# Reading the HIRAN domain site: a two-helix minibinder, trial by trial

## The tyrosine and its surroundings

One aromatic side chain stands out at this site: a tyrosine on a loop, with serines, an acidic helix and a few lysines around it. The target is a HIRAN domain-containing protein from Glutamicibacter, and the binder is a small protein of 63 residues that lays two helices across the site.

Target sequence: MSFFKTLADAIAKDVAKNKPSELPIPESDTMSSAVVGEEYYLTDRQIRNLKPGYLVASPEPKNKHDRNAVVLHDTTGRKIGYMYASLAKKYQPLLKKTGPIKVPMTKNGNVIKYQIATVAALKKYVAKL

Starting binder sequence: SRAERLRRELEALADLFVEEYRNAVRQGDSPEAAAREAFEIVLRKLRRLVRELAEEEEEEEEQ

Here is the predicted structure of the unmutated complex.
């Protein structure tokens, strides 16, 4: 039984009408960045015990603190944290065009990291639609 | 050991600083703005690490 298949099914269930997608973008055109704000949603133990997997990056334009917010959920729909604000400002317009995207998640110590297409690569992808 | 764990955690934060600096520069930020932003991200996580260590010491001292 595939852990990733179970995760994909959970995302579909949690994201009302918009199915997260894996974009056909080469790994060389991706970058790694840290989740921020995870301490508001997860305990220290939950952060330590979090295993590699996937996150779903989605626009959150109704966020009261940042209209440019990009939220990161796990594949069960639990909010894990956010993309940091200056980066989110560049990604949110593109994510509004692609819809939610599934991105690999890893850990380095207690740092939760995700791998996402660079802004340039995502712009190229969006331009080809 | 606690020292080895601390070193690993600090190394992870150093890696994060460089990574987020490069991300910001790639996105068009000046070197100064990129460094400031990377520092703020790392500082938030460093504060959490320090808090966790202080809590562990308190627990050990209660014995």
């Amino acid at each position: 039984m595939s852990f990733f298949k179970t995760l994909a099914d959970a995302i579909a269930k949690d994201v009302a009408k918009n199915k997260p997608s894996e974009l056909p973008i080469p790994e060389s055109d991706t970058m790694s960045s840290a989740v921020v704000g995870e301490e508001y949603y997860l305990t220290d133990r939950q952060i330590r015990n979090l295993k590699p997997g996937y996150l779903v990056a989605s626009p959150e334009p109704k966020n009261k603190h940042d209209r440019n917010a990009v939220v990161l959920h796990d594949t069960t729909g639990r909010k894990i944290g956010y993309m940091y604000a200056s980066l989110a400002k560049k990604y949110q317009p593109l994510l509004k065009k692609t819809g939610p995207i599934k991105v690999p998640m890893t850990k380095n110590g207690n740092v939760i990291k995700y791998q996402i297409a660079t802004v340039a690569a995502l712009k190229k992808y969006v331009a080809k639609l | 050991s606690r020292a080895e764990r601390l070193r690993r955690e600090l190394e992870a934060l150093a890696d994060l600083f460089v990574e987020e600096y490069r991300n910001a520069v790639r996105q068009g930020d000046s070197p100064e703005a990129a460094a400031r932003e990377a520092f703020e991200i790392v500082l938030r996580k460093l504060r959490r690490l320090v808090r966790e260590l202080a809590e562990e010491e308190e627990e050990e001292e209660e014995q």

The tyrosine is the target's Tyr84. On one side of it, a strand carries Met31, Ser32, Ser33 and Ala34, with Val111 and Lys113 nearby. On the other, a helix presents Glu38, Glu39 and Asp44. Asn108, Gly109 and Asn110 form a polar turn between these regions. The binder's first helix runs along the serines, and its second helix faces the acids.

Structures and effects alike are computed, not measured: a model predicts each complex, and its rating of the interface underlies every effect described here. In each trial, the reference is the best design so far, and changes are carried forward only when they are predicted to improve on it.

## The serine strand and Lys113

**Trial 1** tests E19D + E37R. In the reference, the binder's Glu19, on the first helix, hydrogen-bonds to the target's Ser32 and forms a salt bridge with Lys113. Glu37, on the second helix, rests against Tyr84 and hydrogen-bonds to Ser86. Should the binder carry E19D + E37R, its predicted affinity for the target will fall sharply. The reference stays. The model does not place either new side chain reliably, so no new contacts can be read. Aspartate keeps the negative charge but is shorter, while arginine reverses the charge at position 37; either may contribute, and the trial cannot separate them.

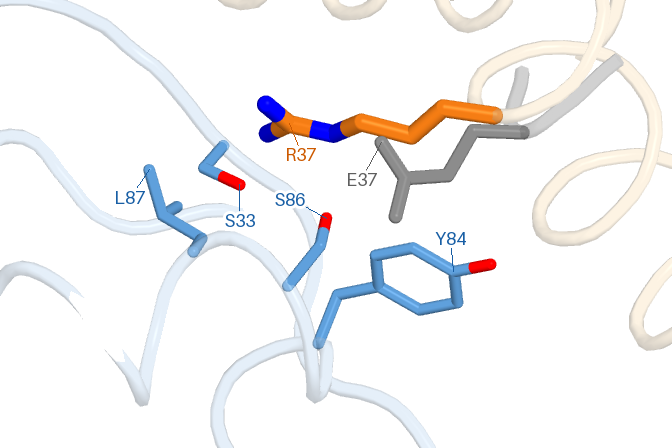
Close-up of E37R, with the old side chain in gray, the new one in orange and the target's Ser33, Tyr84, Ser86 and Leu87 in blue. In every panel, a dashed line is a polar contact in that particular model; the text goes by what most predictions agree on, which may be fewer bonds.

**Trial 2** tests E19R alone, at the same glutamate that pairs with the target's Ser32 and Lys113. E19R is expected to weaken binding severely, and the reference is unchanged. The position of the new arginine is uncertain in the model. The likely reason is charge: a positive side chain replaces the negative partner of a lysine. Because this change stands alone, the predicted loss belongs to it.

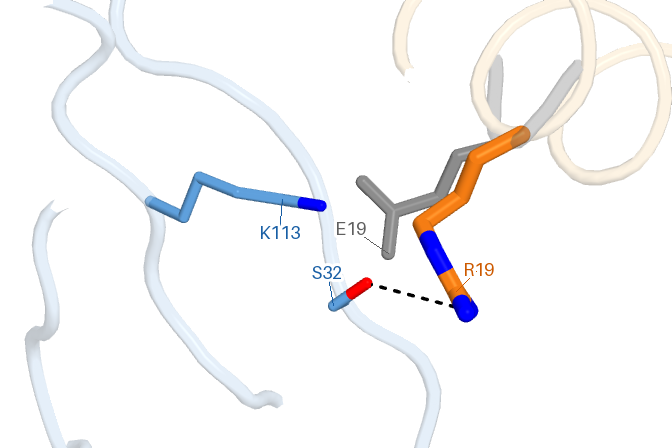
Close-up of E19R beside the target's Ser32 and Lys113.

**Trial 3** tests E20Y + A24L + R26Q + K45S. On the first helix, the binder's Glu20 hydrogen-bonds to the side chains of Ser33 and Tyr84 and to the backbone of Ala34. Ala24 only grazes Tyr84, and Arg26 lies against Thr118. On the second helix, Lys45 forms a salt bridge with Glu38, hydrogen-bonds to the backbone of Val35 and covers Val111. The E20Y + A24L + R26Q + K45S variant is likely to bind the target less avidly than the reference, which stays in place. Tyr20 still lies against Ser33 and Ala34 but makes none of the old hydrogen bonds. Leu24 gains contact with Leu87, Gln26 settles on nothing, and Ser45 hydrogen-bonds to Asn110 but cannot replace the salt bridge. The added hydrophobic contact probably does not repay the lost polar ones, though four changes are mixed here.

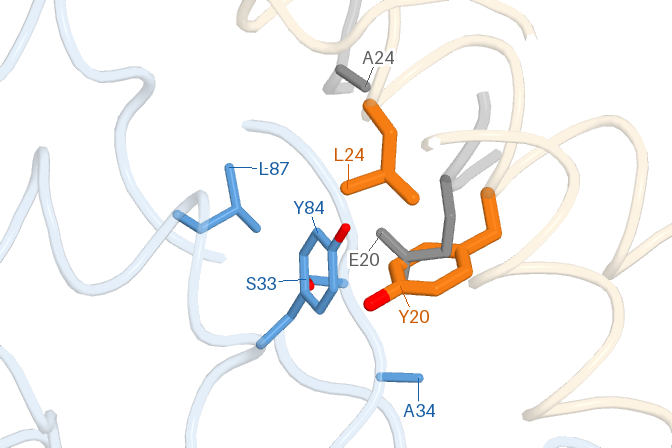
Close-up of E20Y and A24L, with the target's Ser33, Ala34, Tyr84 and Leu87.

## The acidic helix

**Trial 4** tests R26Y + R48Y. The binder's Arg26 touches Thr118. Its Arg48, on the second helix, forms salt bridges with the target's Glu38 and Glu39 and hydrogen-bonds to the backbone of Asn110. Carrying R26Y + R48Y, the binder is predicted to attach to the target far less firmly. The reference stays. Neither tyrosine has a dependable position. Tyrosine is neutral and cannot form the salt bridges of Arg48, which may explain much of the loss, although R26Y is present too.

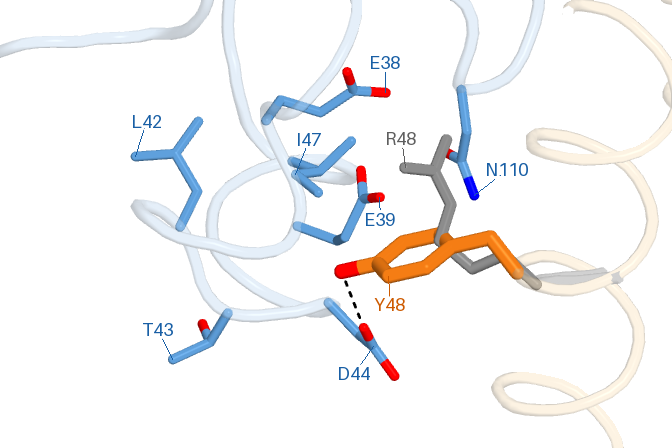
Close-up of R48Y among the target's Glu38, Glu39, Leu42, Thr43, Asp44, Ile47 and Asn110.

**Trial 5** tests E40K. Glu40 sits on the second helix without any steady contact with the target. The sequence containing E40K is computed to bind the target more tightly, so Lys40 joins the reference. The lysine makes no steady contact either, and the contacts do not explain the gain.

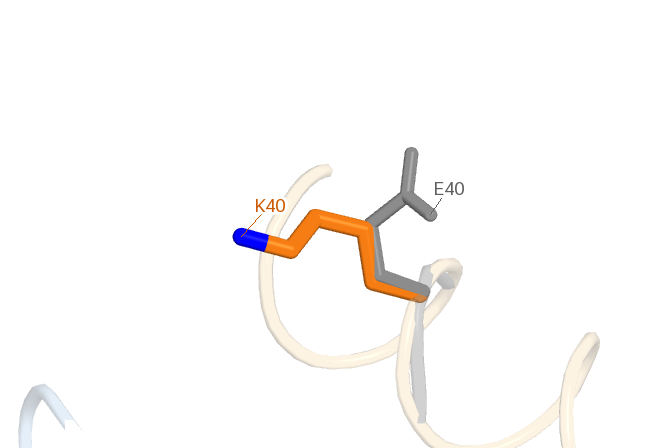
Close-up of E40K, where no target residue is close enough to be drawn.

**Trial 6** tests R44P + E56T, both on the second helix. The binder's Arg44 forms a salt bridge with the target's Glu39, and Glu56 just brushes the target's Arg48. In the model, R44P + E56T renders the binder stickier toward the target, and both changes enter the reference. Pro44 only skims Glu39, and Thr56 reaches nothing. Elsewhere, the binder's Glu9 leaves Gly109 and Asn110 for a salt bridge with the target's Arg48, and Ala12 loses Asn108. Ile41 now covers Val36, and the backbone of Lys45 hydrogen-bonds to Asn110. Proline often disturbs a helix, so a small shift may lie behind this exchange of contacts, but the pair cannot be separated.

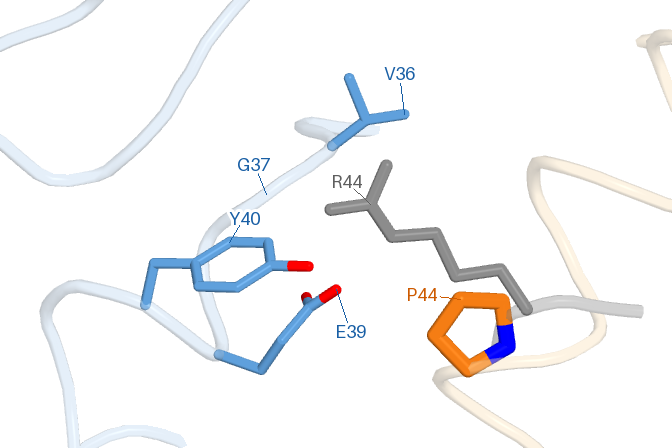
Close-up of R44P near the target's Val36, Gly37, Glu39 and Tyr40.

**Trial 7** tests E37L + K45V. Glu37 now rests on Tyr84 alone, while Lys45 holds Glu38 by a salt bridge, bonds to Val35 and Asn110, and covers Val111. Should the binder carry E37L + K45V, its predicted affinity for the target will fall steeply. The reference stands. Neither replacement is placed with confidence. Valine has no charge to offer Glu38, a plausible cause, but E37L may share in the loss.

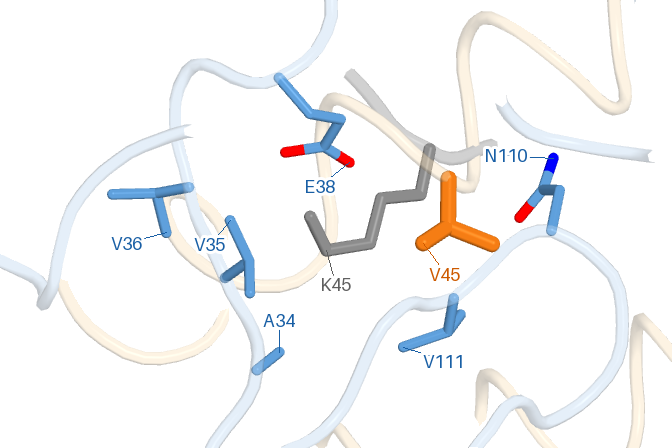
Close-up of K45V, laid onto the earlier design's pose, with the target's Ala34, Val35, Val36, Glu38, Asn110 and Val111.

**Trial 8** tests I41T + R48Q. The binder's Ile41 covers Val36 and Tyr84. Its Arg48 pairs with Glu38, lies against Asp44, Ile47 and Asn110, and hydrogen-bonds to the backbone of Asn110. I41T + R48Q is expected to weaken binding greatly, leaving the reference as it was. The model gives no trustworthy position for either new residue. Glutamine is polar but uncharged, and threonine is less hydrophobic than isoleucine; both losses are plausible, and neither is isolated.

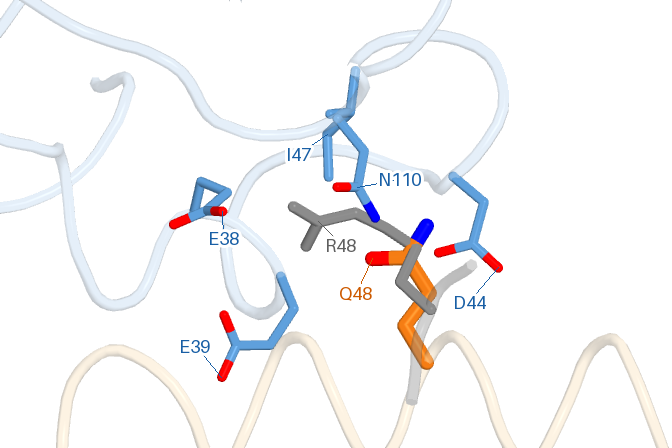
Close-up of R48Q with the target's Glu38, Glu39, Asp44, Ile47 and Asn110.

**Trial 9** tests E19F + R48Y. It alters two charged anchors at once: Glu19, which holds Ser32 and Lys113, and Arg48, which holds Glu38 and the backbone of Asn110. The E19F + R48Y variant is likely to bind the target much less avidly than the reference, which remains. Both aromatic side chains are poorly resolved in the prediction. Neither can form a salt bridge, so lost charge pairing is the simplest reading.

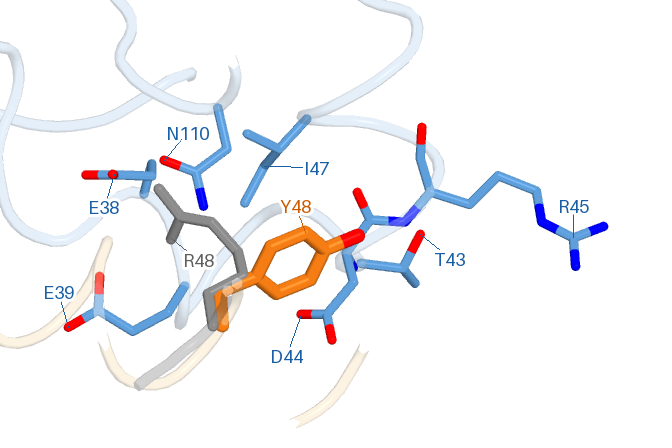
Close-up of R48Y, laid onto the earlier design's pose, with the target's Glu38, Glu39, Thr43, Asp44, Arg45, Ile47 and Asn110.

## Tyr84, Val111 and the polar turn

**Trial 10** tests E37Q + P44D + A54E + E61A, all on the second helix. Glu37 rests on Tyr84 and Pro44 skims Glu39; Ala54 and Glu61 have no steady target contact. Carrying E37Q + P44D + A54E + E61A, the binder is predicted to attach to the target less firmly. The reference stays. Gln37 still rests on Tyr84, and the other three new residues touch nothing steadily. Glu9 returns to Gly109 and Asn110, and Ala12 to Asn108, as before Pro44 arrived. Losing that proline may therefore matter, but the other changes remain possible causes.

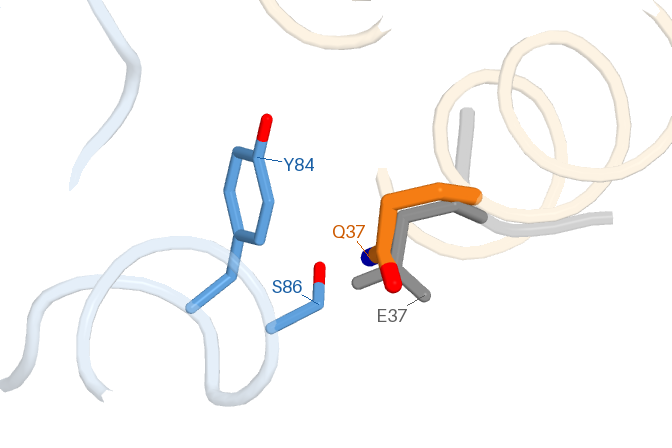
Close-up of E37Q beside the target's Tyr84 and Ser86.

**Trial 11** tests K45N + R51Q. The binder's Lys45 forms its salt bridge with Glu38 and its bonds to Val35 and Asn110, while Arg51, further along the second helix, forms a salt bridge with Asp44. The sequence containing K45N + R51Q is computed to bind the target much more loosely, and the reference is kept. Neither new side chain has a clear position. Both changes remove a positive charge facing an acid, which probably accounts for the loss jointly.

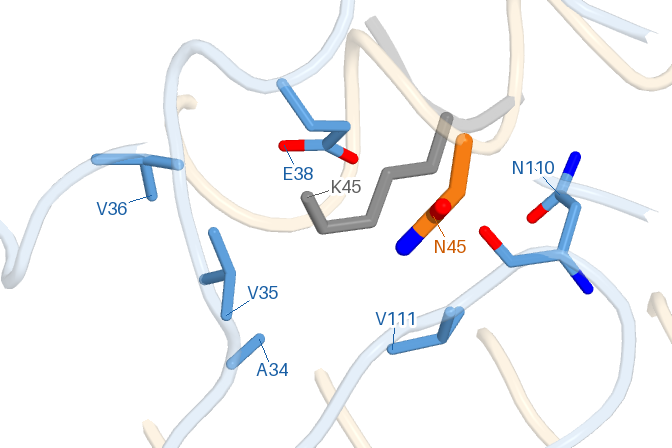
Close-up of K45N, laid onto the earlier design's pose, with the target's Ala34, Val35, Val36, Glu38, Asn110 and Val111.

**Trial 12** tests L13Y + Q27Y on the first helix. Leu13 makes only slight contact with Asn110 and Val111, and Gln27 lies against Leu87 and Lys90. In the model, L13Y + Q27Y renders the binder less sticky toward the target, so neither is kept. Yet the contacts grow: Tyr13 hydrogen-bonds to Asn110 and covers Val111, while Tyr27 reaches Met31, Leu87, Lys90 and Val119 and bonds to the backbone of Val119. The contacts do not explain the loss; crowding by the larger side chains is one possibility.

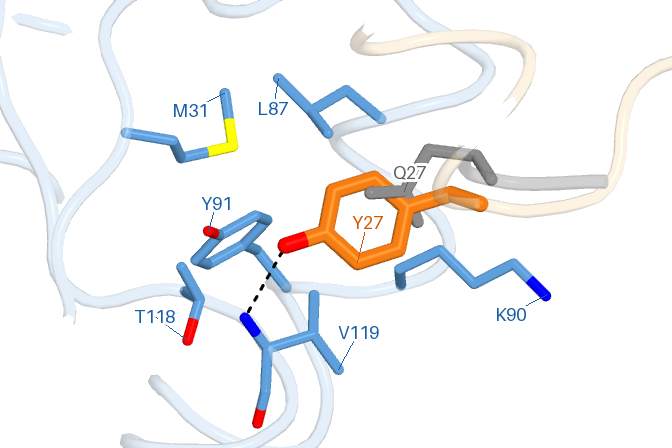
Close-up of Q27Y with the target's Met31, Leu87, Lys90, Tyr91, Thr118 and Val119.

**Trial 13** tests L16V + E37V. Leu16, on the first helix, covers Ala34 and Val111, and Glu37 rests on Tyr84. Should the binder carry L16V + E37V, its predicted affinity for the target will rise. Both valines join the reference. Val16 keeps Val111 but gives up Ala34, and Val37 stays on Tyr84. Ala12 regains Asn108, while Glu19 loses its hydrogen bond to Ser32. A hydrophobic side chain may suit the tyrosine ring better than a charged one, though L16V could also contribute.

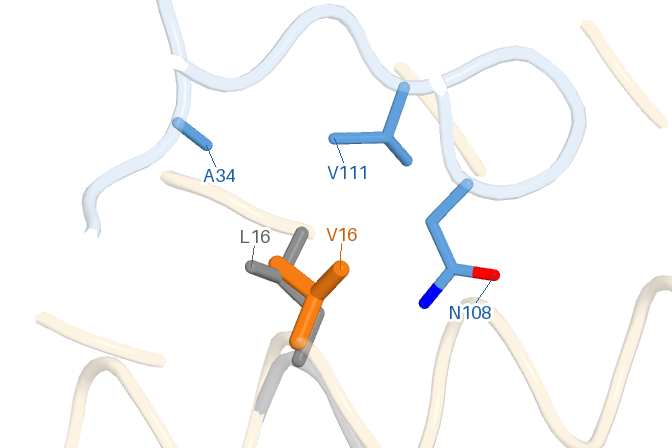
Close-up of L16V with the target's Ala34, Asn108 and Val111.

## The outer turns and the first helix again

**Trial 14** tests E58R. Glu58 lies late in the second helix, away from the target. E58R is expected to leave binding about as it is, and the reference keeps its glutamate. Arg58 finds no steady contact either, which fits the absence of a clear effect.

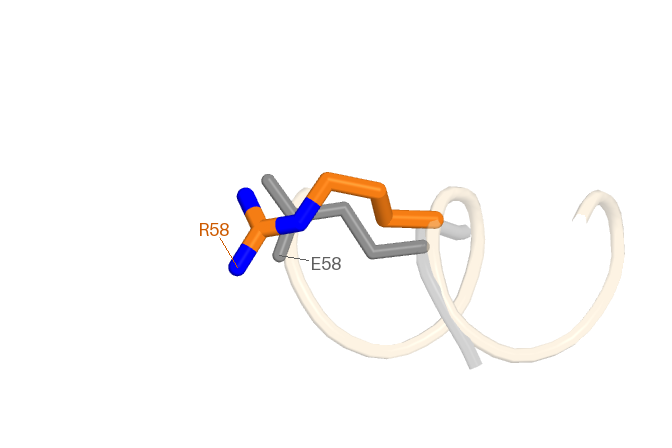
Close-up of E58R, where no target residue is close enough to be drawn.

**Trial 15** tests R5F + L6T + T56E + E62A. The binder's Arg5, near the start of the first helix, sits close to the target's Arg48, a like charge. Leu6, Thr56 and Glu62 have no steady target contact. The R5F + L6T + T56E + E62A variant is likely to bind the target more avidly than the reference, and all four changes are carried forward. Phe5 only grazes Arg48, and the other three still touch nothing steadily. Relief of the repulsion between two arginines is a reasonable guess, but the four changes are not separated.

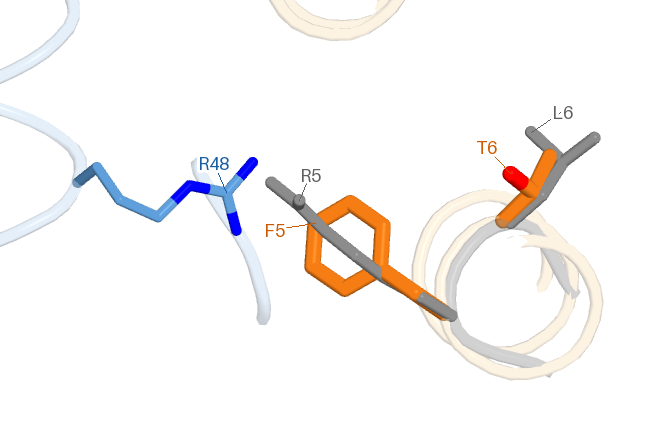
Close-up of R5F and L6T near the target's Arg48.

**Trial 16** tests F5L + E19Y. Phe5 grazes the target's Arg48, and Glu19 again holds Ser32 by a hydrogen bond and Lys113 by a salt bridge. Carrying F5L + E19Y, the binder is predicted to attach to the target far less firmly, and the reference stays. The model is unsure of both new side chains. Tyrosine cannot supply the negative charge that faces Lys113, the likelier cause, although F5L accompanies it.

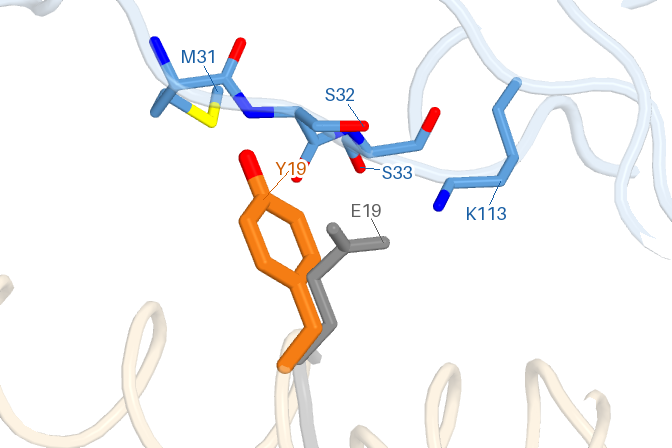
Close-up of E19Y, laid onto the earlier design's pose, with the target's Met31, Ser32, Ser33 and Lys113.

## The complex as a whole

The best design overall is the reference that comes out of trial 15. It differs from the start by R5F, L6T, L16V, E37V, E40K, R44P and E62A; position 56 is glutamate again. Its predicted binding is far better than that of the starting design.

Final binder sequence: SRAEFTRRELEALADVFVEEYRNAVRQGDSPEAAARVAFKIVLPKLRRLVRELAEEEEEEEAQ

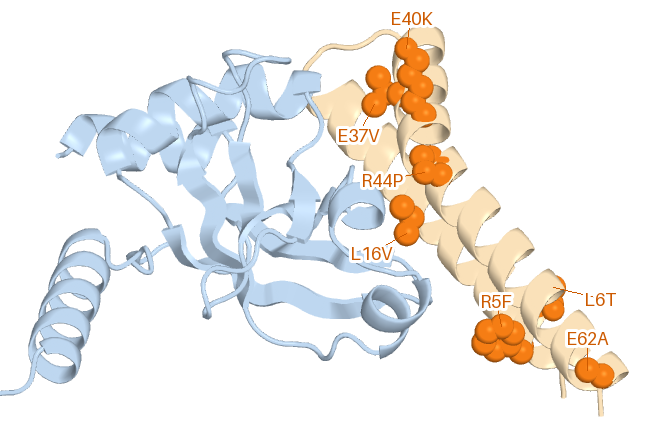
The whole final complex, with the target in pale blue, the binder in pale orange and the side chains that differ from the start as orange spheres.

## What this target wants from a binder

The predictions favor a binder that matches charge on both sides of Tyr84. Toward Lys113 and Ser32, position 19 calls for glutamate. Arginine fails there on its own, and aspartate, phenylalanine and tyrosine all appear in variants with large predicted losses, each beside another change. At position 20, glutamate serves the serine strand; tyrosine appears only in a weaker mixed variant.

Toward Glu38 and Asp44, the second helix needs long, positive side chains: lysine at 45 and arginine at 48 and 51. Every variant that neutralizes one of them is predicted to be weaker, though always in combination.

Around Tyr84, the favored design has valine at 37 and isoleucine at 41. Hydrophobicity alone is no guarantee at 37, since leucine appears in a failing pair. Valine at 16 is enough to cover Val111. Near the target's Arg48, a second arginine is best avoided, and proline at 44 is favored, both with the doubt that combined changes leave.

Finally, more contact is not always better, as the tyrosines at 13 and 27 suggest, and a residue that touches nothing can still matter, as Lys40 does in the predictions.